The target was damage-inducible protein DinB from Fodinibius, or possibly one domain of it.

Target sequence: MDTADHLLRLFRYDIWANEQILLSLQDHLGFEGSDRAVKYFAHITGSQQMWFARINGESVDEIKIWPDYGLADALQHLKTLNQQWKQLINSNKESLGRTISYTNSKGTPYETPLSDILTHVIIHGQHHRAQIAKLLRNAKVAPPATDFIFFSRSN

Starting minibinder: QSSEYRLYSNVSYLQQLGENGSSDDAKIKEVIEKIKELLKELLTPADYKIMLKFLADIEAAIKKVQANPTKKNIIAFDNKVGDFEMQFEKYQ

Computed backbone of the complex, before any changes:
């Protein structure tokens, strides 16, 4: 499996995992911690919006990485971003190793391979899904299984 | 290892100490001071000052778990760690 095919598979995983989380949250809204869980889910969207803008050389100053999206809006944005990610990967199959230049809030410059940014988006999403899963467990709700290996075994 | 990596590692360790109701105040203080040093390296002075407020909330929540290790207090502590992590991501 070449790098582009692997990254495309990771983005199919990402939307699948986010849909599992959304379905669980919709089924159990109102639990102690649900507002926090919705905030973390919206953050996955905001972080992807920020990284997509950085890759395109666009300003991130107006992007809220902790946006006030509700669950349905957040998932709709994630679905739109997922198509954009797939299009970006397909358009850059021969240049996934190129560096992207950006700055953080302190003004510190970074140069990061495009493939590493794409991988970070996937890992970052799973990190926050784990936080959401902990909130569900604390409320005595069995969280969905979103580890990549479960996606791999079923797809 | 990068300063960002070491920050997350120390926050994870602090979370473990707090969730377990550790009575090792010297170790808790040591980890908190490491987090402060790393925040100072990674952030502007203004953003550092903001993050110190979130860290103080974690310190207060640890003391409540130490005094009374109920599930409610442990969940409140975990939430303060989450708030810290949420705020820090704004600066990356």
């Amino acid at each position: 499996m070449d790098t582009a095919d692997h990254l495309l598979r990771l983005f199919r995983y990402d939307i699948w995992a986010n849909e599992q989380i959304l379905l669980s949250l919709q089924d159990h809204l109102g639990f102690e911690g649900s507002d926090r869980a919705v905030k973390y889910f919206a953050h996955i969207t905001g972080s992807q919006q920020m990284w997509f803008a950085r890759i395109n050389g666009e300003s991130v100053d107006e992007i809220k990485i902790w946006p006030d999206y509700g669950l349905a809006d957040a998932l709709q944005h994630l679905k739109t971003l997922n198509q954009q990610w797939k299009q970006l990967i397909n358009s850059n199959k021969e240049s996934l190793g190129r560096t992207i230049s950006y700055t953080n809030s302190k003004g510190t410059p970074y140069e990061t391979p495009l493939s590493d940014i794409l991988t970070h988006v996937i890992i970052h999403g799973q990190h926050h899904r784990a936080q959401i899963a902990k909130l569900l467990r604390n409320a005595k709700v069995a969280p969905p299984a979103t580890d990549f290996i479960f996606f791999s075994r079923s797809n | 290892q990068s300063s960002e990596y070491r920050l997350y590692s120390n926050v994870s360790y602090l979370q473990q100490l707090g969730e377990n109701g550790s009575s090792d105040d010297a170790k808790i203080k040591e980890v908190i001071e490491k987090i402060k040093e790393l925040l100072k390296e990674l952030l502007t002075p203004a953003d550092y000052k903001i993050m110190l407020k979130f860290l103080a909330d974690i310190e207060a929540a640890i003391k409540k778990v130490q005094a009374n290790p109920t599930k409610k207090n442990i969940i409140a502590f975990d939430n303060k760690v989450g708030d810290f992590e949420m705020q820090f991501e704004k600066y990356q």

All structures and effects on binding were computed rather than measured, and may be mistaken.

The first mutant was E85→T/M86→I, in the binder's fourth helix. E85 had only grazed target Q131, whereas M86 lay against target K39, Y40 and W66 and formed a backbone hydrogen bond with W66. The mutant ranked far lower, and the starting design remained the parent sequence. No reliable complex emerged. Both new residues are β-branched and may have suited the helix poorly, though their effects could not be separated.

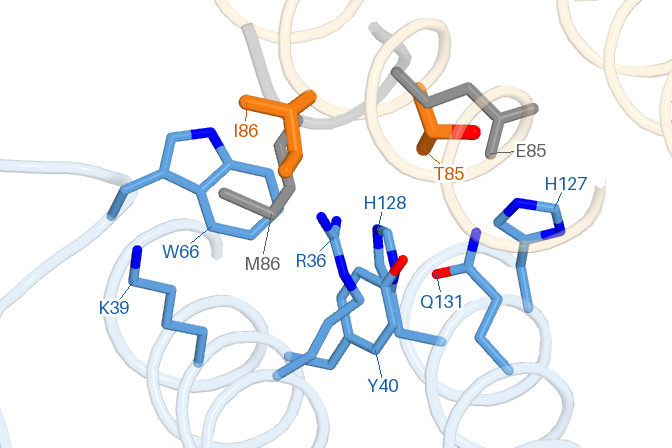
E85→T/M86→I near target Y40, W66 and Q131, with old side chains in gray, new ones in orange and target residues in blue. In every panel, a dashed line is a polar contact in that particular model; the description keeps to bonds found in a majority of the models.

M86→W/K90→I altered the same methionine together with a lysine that rested on target I65 and W66. Predicted binding was much weaker, and the binder's placement became uncertain. A rigid indole may not have fitted where flexible methionine had, or isoleucine may have lacked lysine's reach.

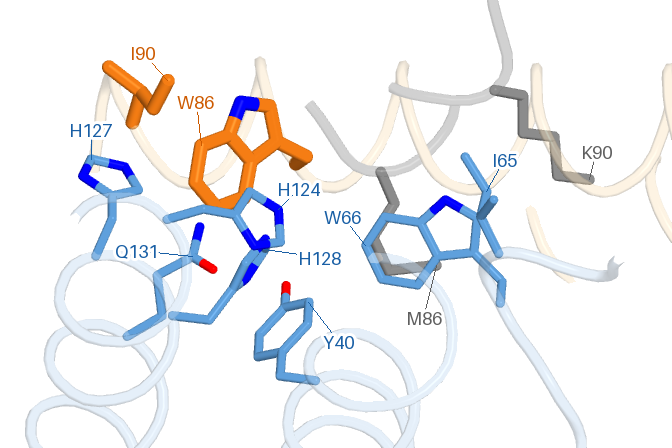
M86→W/K90→I with target Y40, I65 and W66.

In N79→D/M86→W, the tryptophan was paired with a change to the helix 4 asparagine touching target R36. This mutant also ranked far below the parent sequence, with no dependable binding mode. An aspartate might have complemented the arginine, so suspicion fell on the tryptophan shared with the previous mutant.

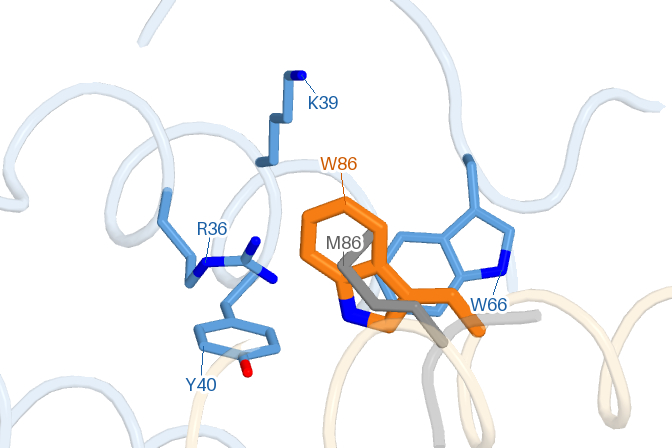
M86→W with target R36, K39, Y40 and W66.

T44→Y/D83→F/K90→Y introduced aromatic rings at the binder's loop contact with target K106, its salt bridge to target R36 and its contact with target I65 and W66, respectively. The combination was computed to be unfavorable, and its position on the target was unresolved. Phenylalanine could not have kept the salt bridge, but either tyrosine might also have contributed.

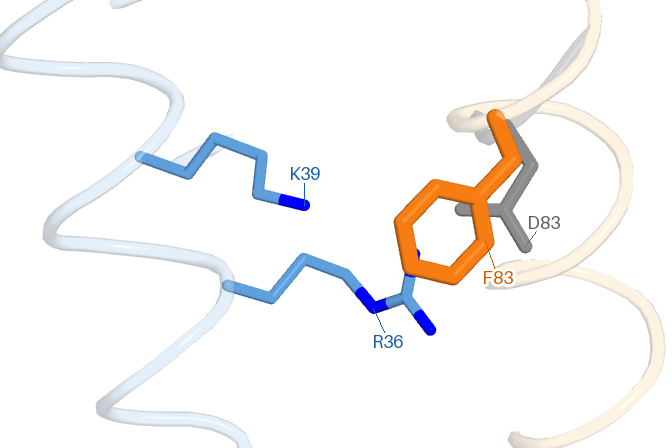
D83→F beside target R36 and K39, with the mutant overlaid on the parent's pose.

Next came L43→F/D47→M/E89→F. Binder L43, in a loop, and D47, in helix 3, only brushed target K106 and S105, respectively, while E89 in helix 4 hydrogen-bonded to target H43, H124 and H128. The modelled interaction became much weaker, leaving no trustworthy arrangement. The likeliest cause was the exchange of a carboxylate for a nonpolar ring among the histidines.

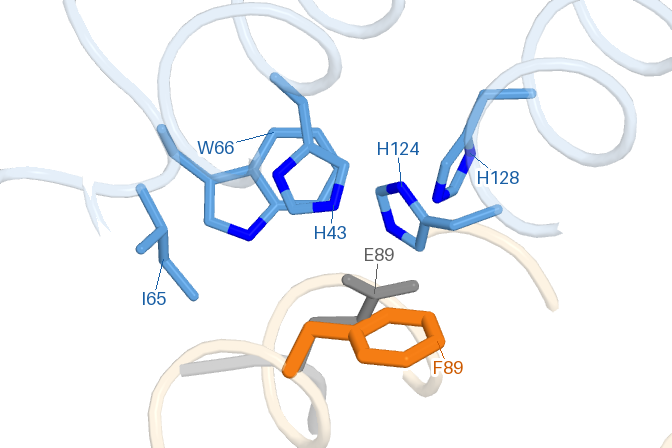
E89→F with target H43, H124 and H128.

E41→G/M86→F changed a helix 2 glutamate whose backbone bonded to target K106, along with the methionine beside target Y40 and W66. The mutant was predicted to bind far more weakly and could not be placed with confidence. Glycine may have loosened the helix, or the ring may have fitted poorly at position 86.

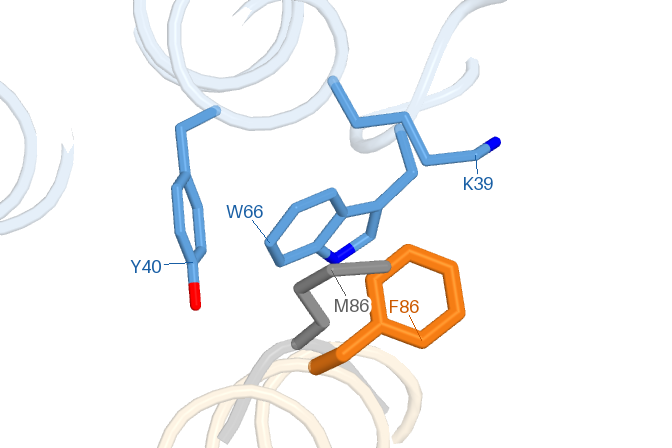
M86→F with target K39, Y40 and W66.

E89→A, made alone, trimmed the glutamate bonded to the target's histidine cluster down to a methyl group. It ranked far lower and gave no credible complex. Because alanine is small and favors helices, the loss pointed to the missing hydrogen bonds, suggesting that E89 anchored the binder.

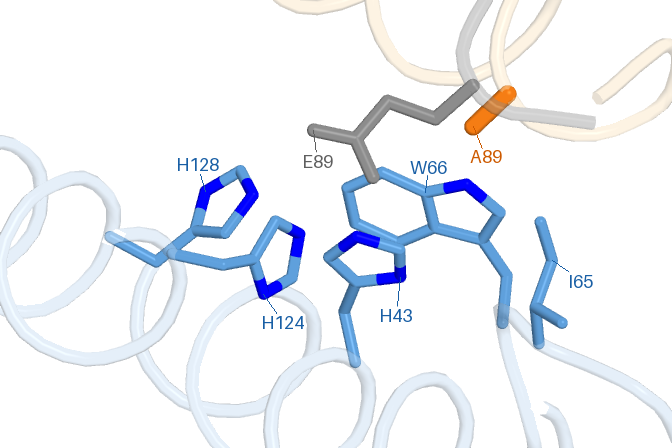
E89→A with target H43, H124 and H128.

K71→A/Y91→W acted on opposite ends of helix 4. K71 sat near the like charge of target K140, and Y91 met target S105 through close contact and a backbone hydrogen bond. Predicted binding was far weaker, with the docking left in doubt. Removing a repulsion should have helped, so the larger ring was a plausible, unproven culprit.

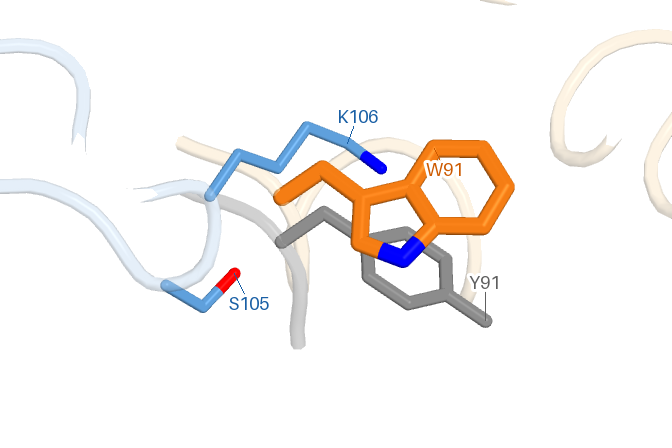
Y91→W with target S105 and K106.

I75→Q placed a polar side chain where helix 4 leaned on target N138. The ranking was essentially unchanged, and the mutation was not retained. Q75 hydrogen-bonded to N138 and touched target L135, while binder D83 gained contact with target W66. The new bond may merely have repaid the cost of shedding water from the amide.

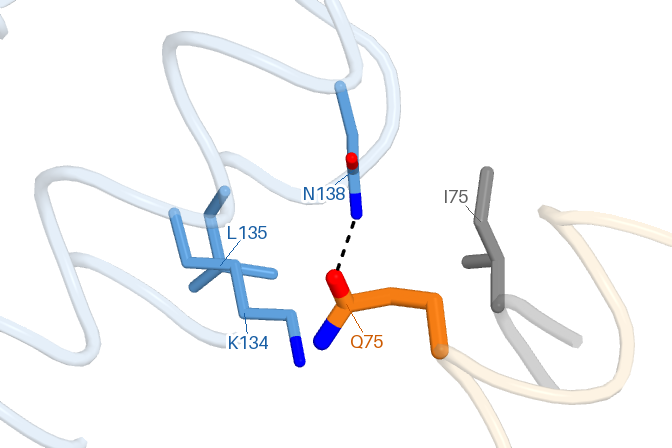
I75→Q with target K134, L135 and N138.

G82→D added a side chain to a helix 4 position that had scarcely reached target Y40. The mutant was predicted to bind much more tightly and became the parent sequence. D82 nestled against target Y40 and Q131 and formed a salt bridge with target K134, which binder D78 relinquished. The binder's N79 backbone and D83 gained hydrogen bonds to target Y40, and its E85 gained one to target H127. Aspartate apparently filled a gap with a complementary charge, and may also have steadied the helix.

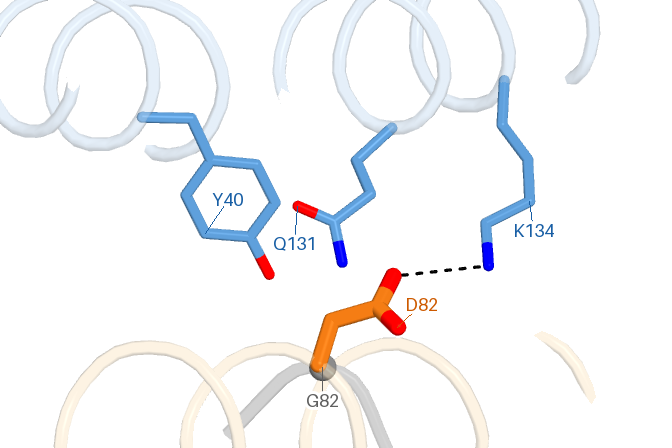
G82→D with target Y40, Q131 and K134.

Y48→L/F54→Y/T70→S was made on this background. Binder Y48 in helix 3 and T70 in a loop had no persistent target contacts, and F54 in helix 3 lightly touched target W66. The modelled interaction grew stronger, and all three mutations were carried forward. L48 and S70 stayed clear of the target, while Y54 hydrogen-bonded to W66. The added hydroxyl offered the simplest explanation, although it was never tested alone.

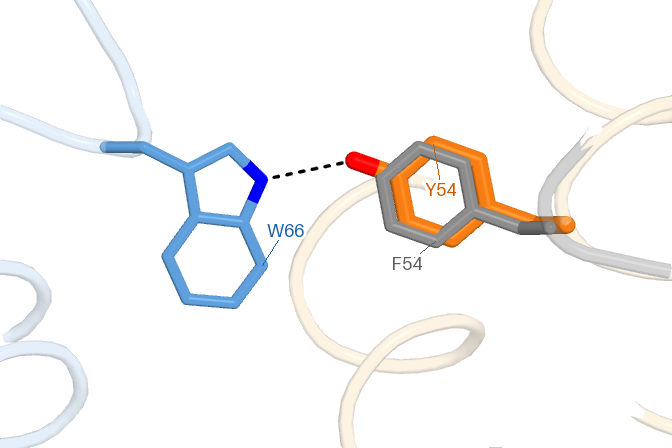
F54→Y with target W66.

D83→N/Q87→N/E89→Q neutralized two acids and shortened an amide in helix 4. D83 had engaged target R36 and Y40, Q87 had hydrogen-bonded to target W66, and E89 had held the target histidines. Despite the conserved shapes, the mutant ranked far lower and had no well-defined placement. Charge may have mattered as much as shape, though the shorter reach at position 87 could also have been costly.

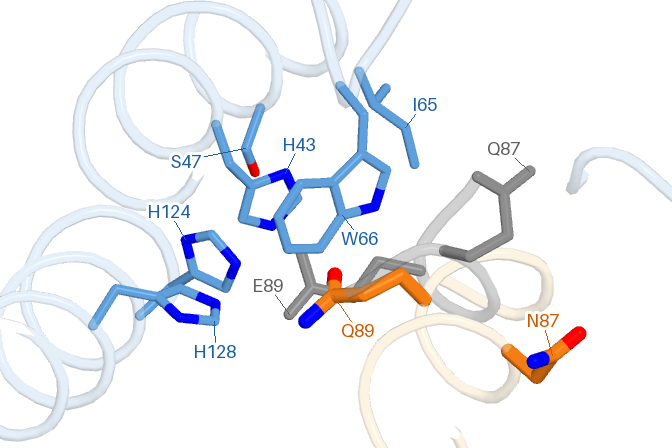
Q87→N/E89→Q with target H43, W66, H124 and H128.

E19→L/D25→S removed acids from binder helices 1 and 2, neither in sustained contact with the target. The mutant ranked higher and replaced the parent sequence. Neither new residue engaged the target, but the salt bridge between binder D78 and target K134 returned. The contacts did not explain how such remote mutations helped.

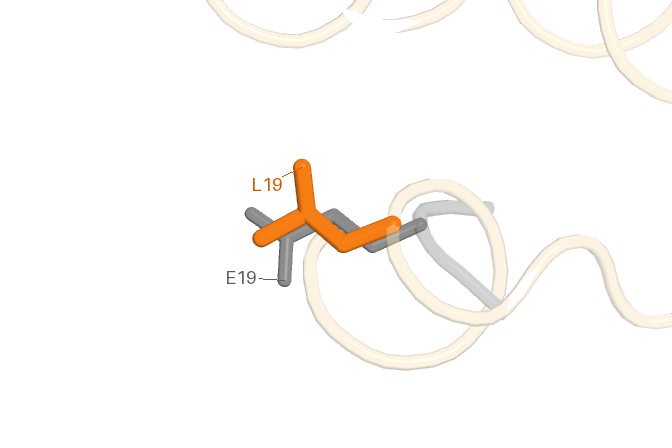
E19→L, with no target residue near enough to be drawn.

E41→Q removed the charge from the binder residue whose backbone bonded to target K106. Predicted binding stayed about level, and the parent sequence was kept. Q41 made the same bond, consistent with a contact that did not depend on side-chain charge.

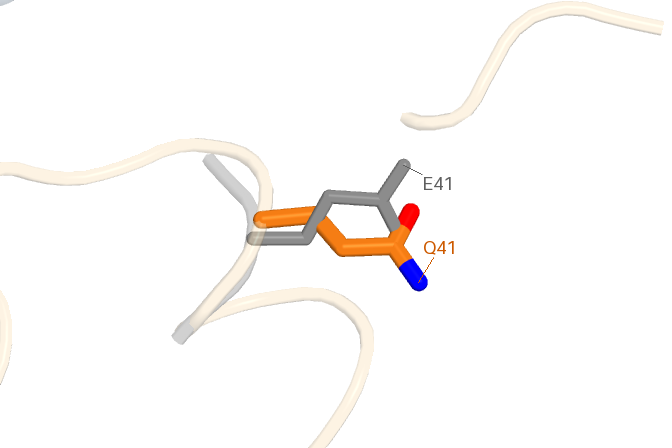
E41→Q, with no target residue within drawing range.

I75→K/D83→A replaced the binder isoleucine next to target N138 and the aspartate bonded to target R36 and Y40. The pair was computed to be strongly unfavorable. The binder adopted a different pose, in which neither new residue held a steady contact. Losing the aspartate's bonds probably contributed, and lysine may have been repelled by target K134.

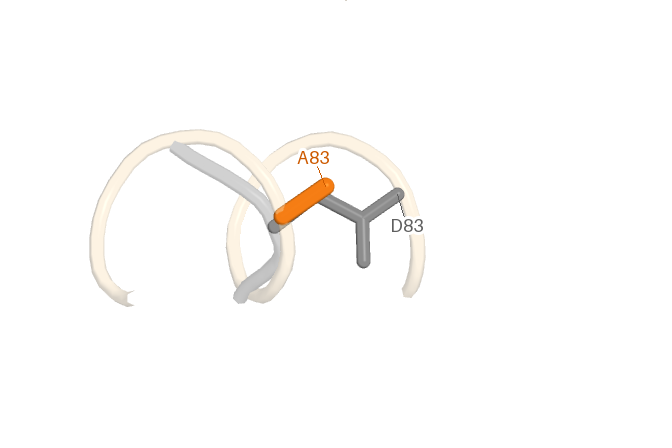
D83→A with the parent binder superimposed on the mutant's pose, and no target residue close enough to show.

D82→R/E89→K reversed the binder's charges facing target K134 and the histidine cluster. The modelled interaction weakened sharply, and no convincing complex formed. Arginine would have confronted a like charge, and lysine could not have accepted hydrogen bonds as glutamate might.

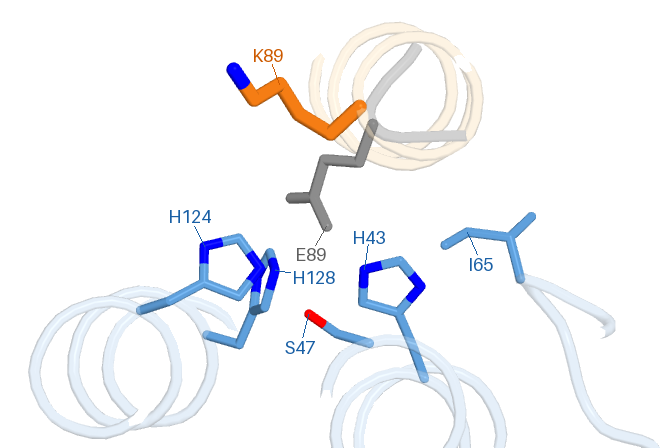
E89→K near target H43, H124 and H128, with the mutant overlaid on the parent's pose.

The best design combined E19→L/D25→S/Y48→L/F54→Y/T70→S/G82→D. It ranked far higher than the start, and its interface was predicted with confidence.

Final sequence: QSSEYRLYSNVSYLQQLGLNGSSDSAKIKEVIEKIKELLKELLTPADLKIMLKYLADIEAAIKKVQANPSKKNIIAFDNKVDDFEMQFEKYQ

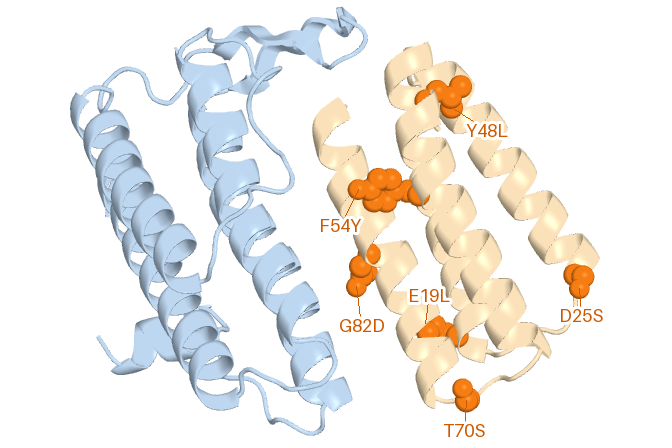
The final complex, with the target pale blue, the binder pale orange and side chains differing from the start as orange spheres.

The predictions favored a binder helix presenting acids to this target's histidines and basic residues. The clearest preferences were glutamate at binder position 89, facing target H43, H124 and H128, and aspartate at 82, facing target K134. Aspartate at 83, paired with target R36 and Y40, was supported only by combined mutations. The same caveat applied to flexible methionine at 86, amid target Y40, H43, W66, H128 and Q131, and to tyrosine at 54, which joined binder Q87 in bonding to target W66. Binder positions 41 and 75 tolerated glutamine, and K90 and Y91 were best left in place against target I65 and S105. The changes to avoid, on these predictions, were neutralizing or reversing the central acids and putting aromatic or β-branched side chains at position 86.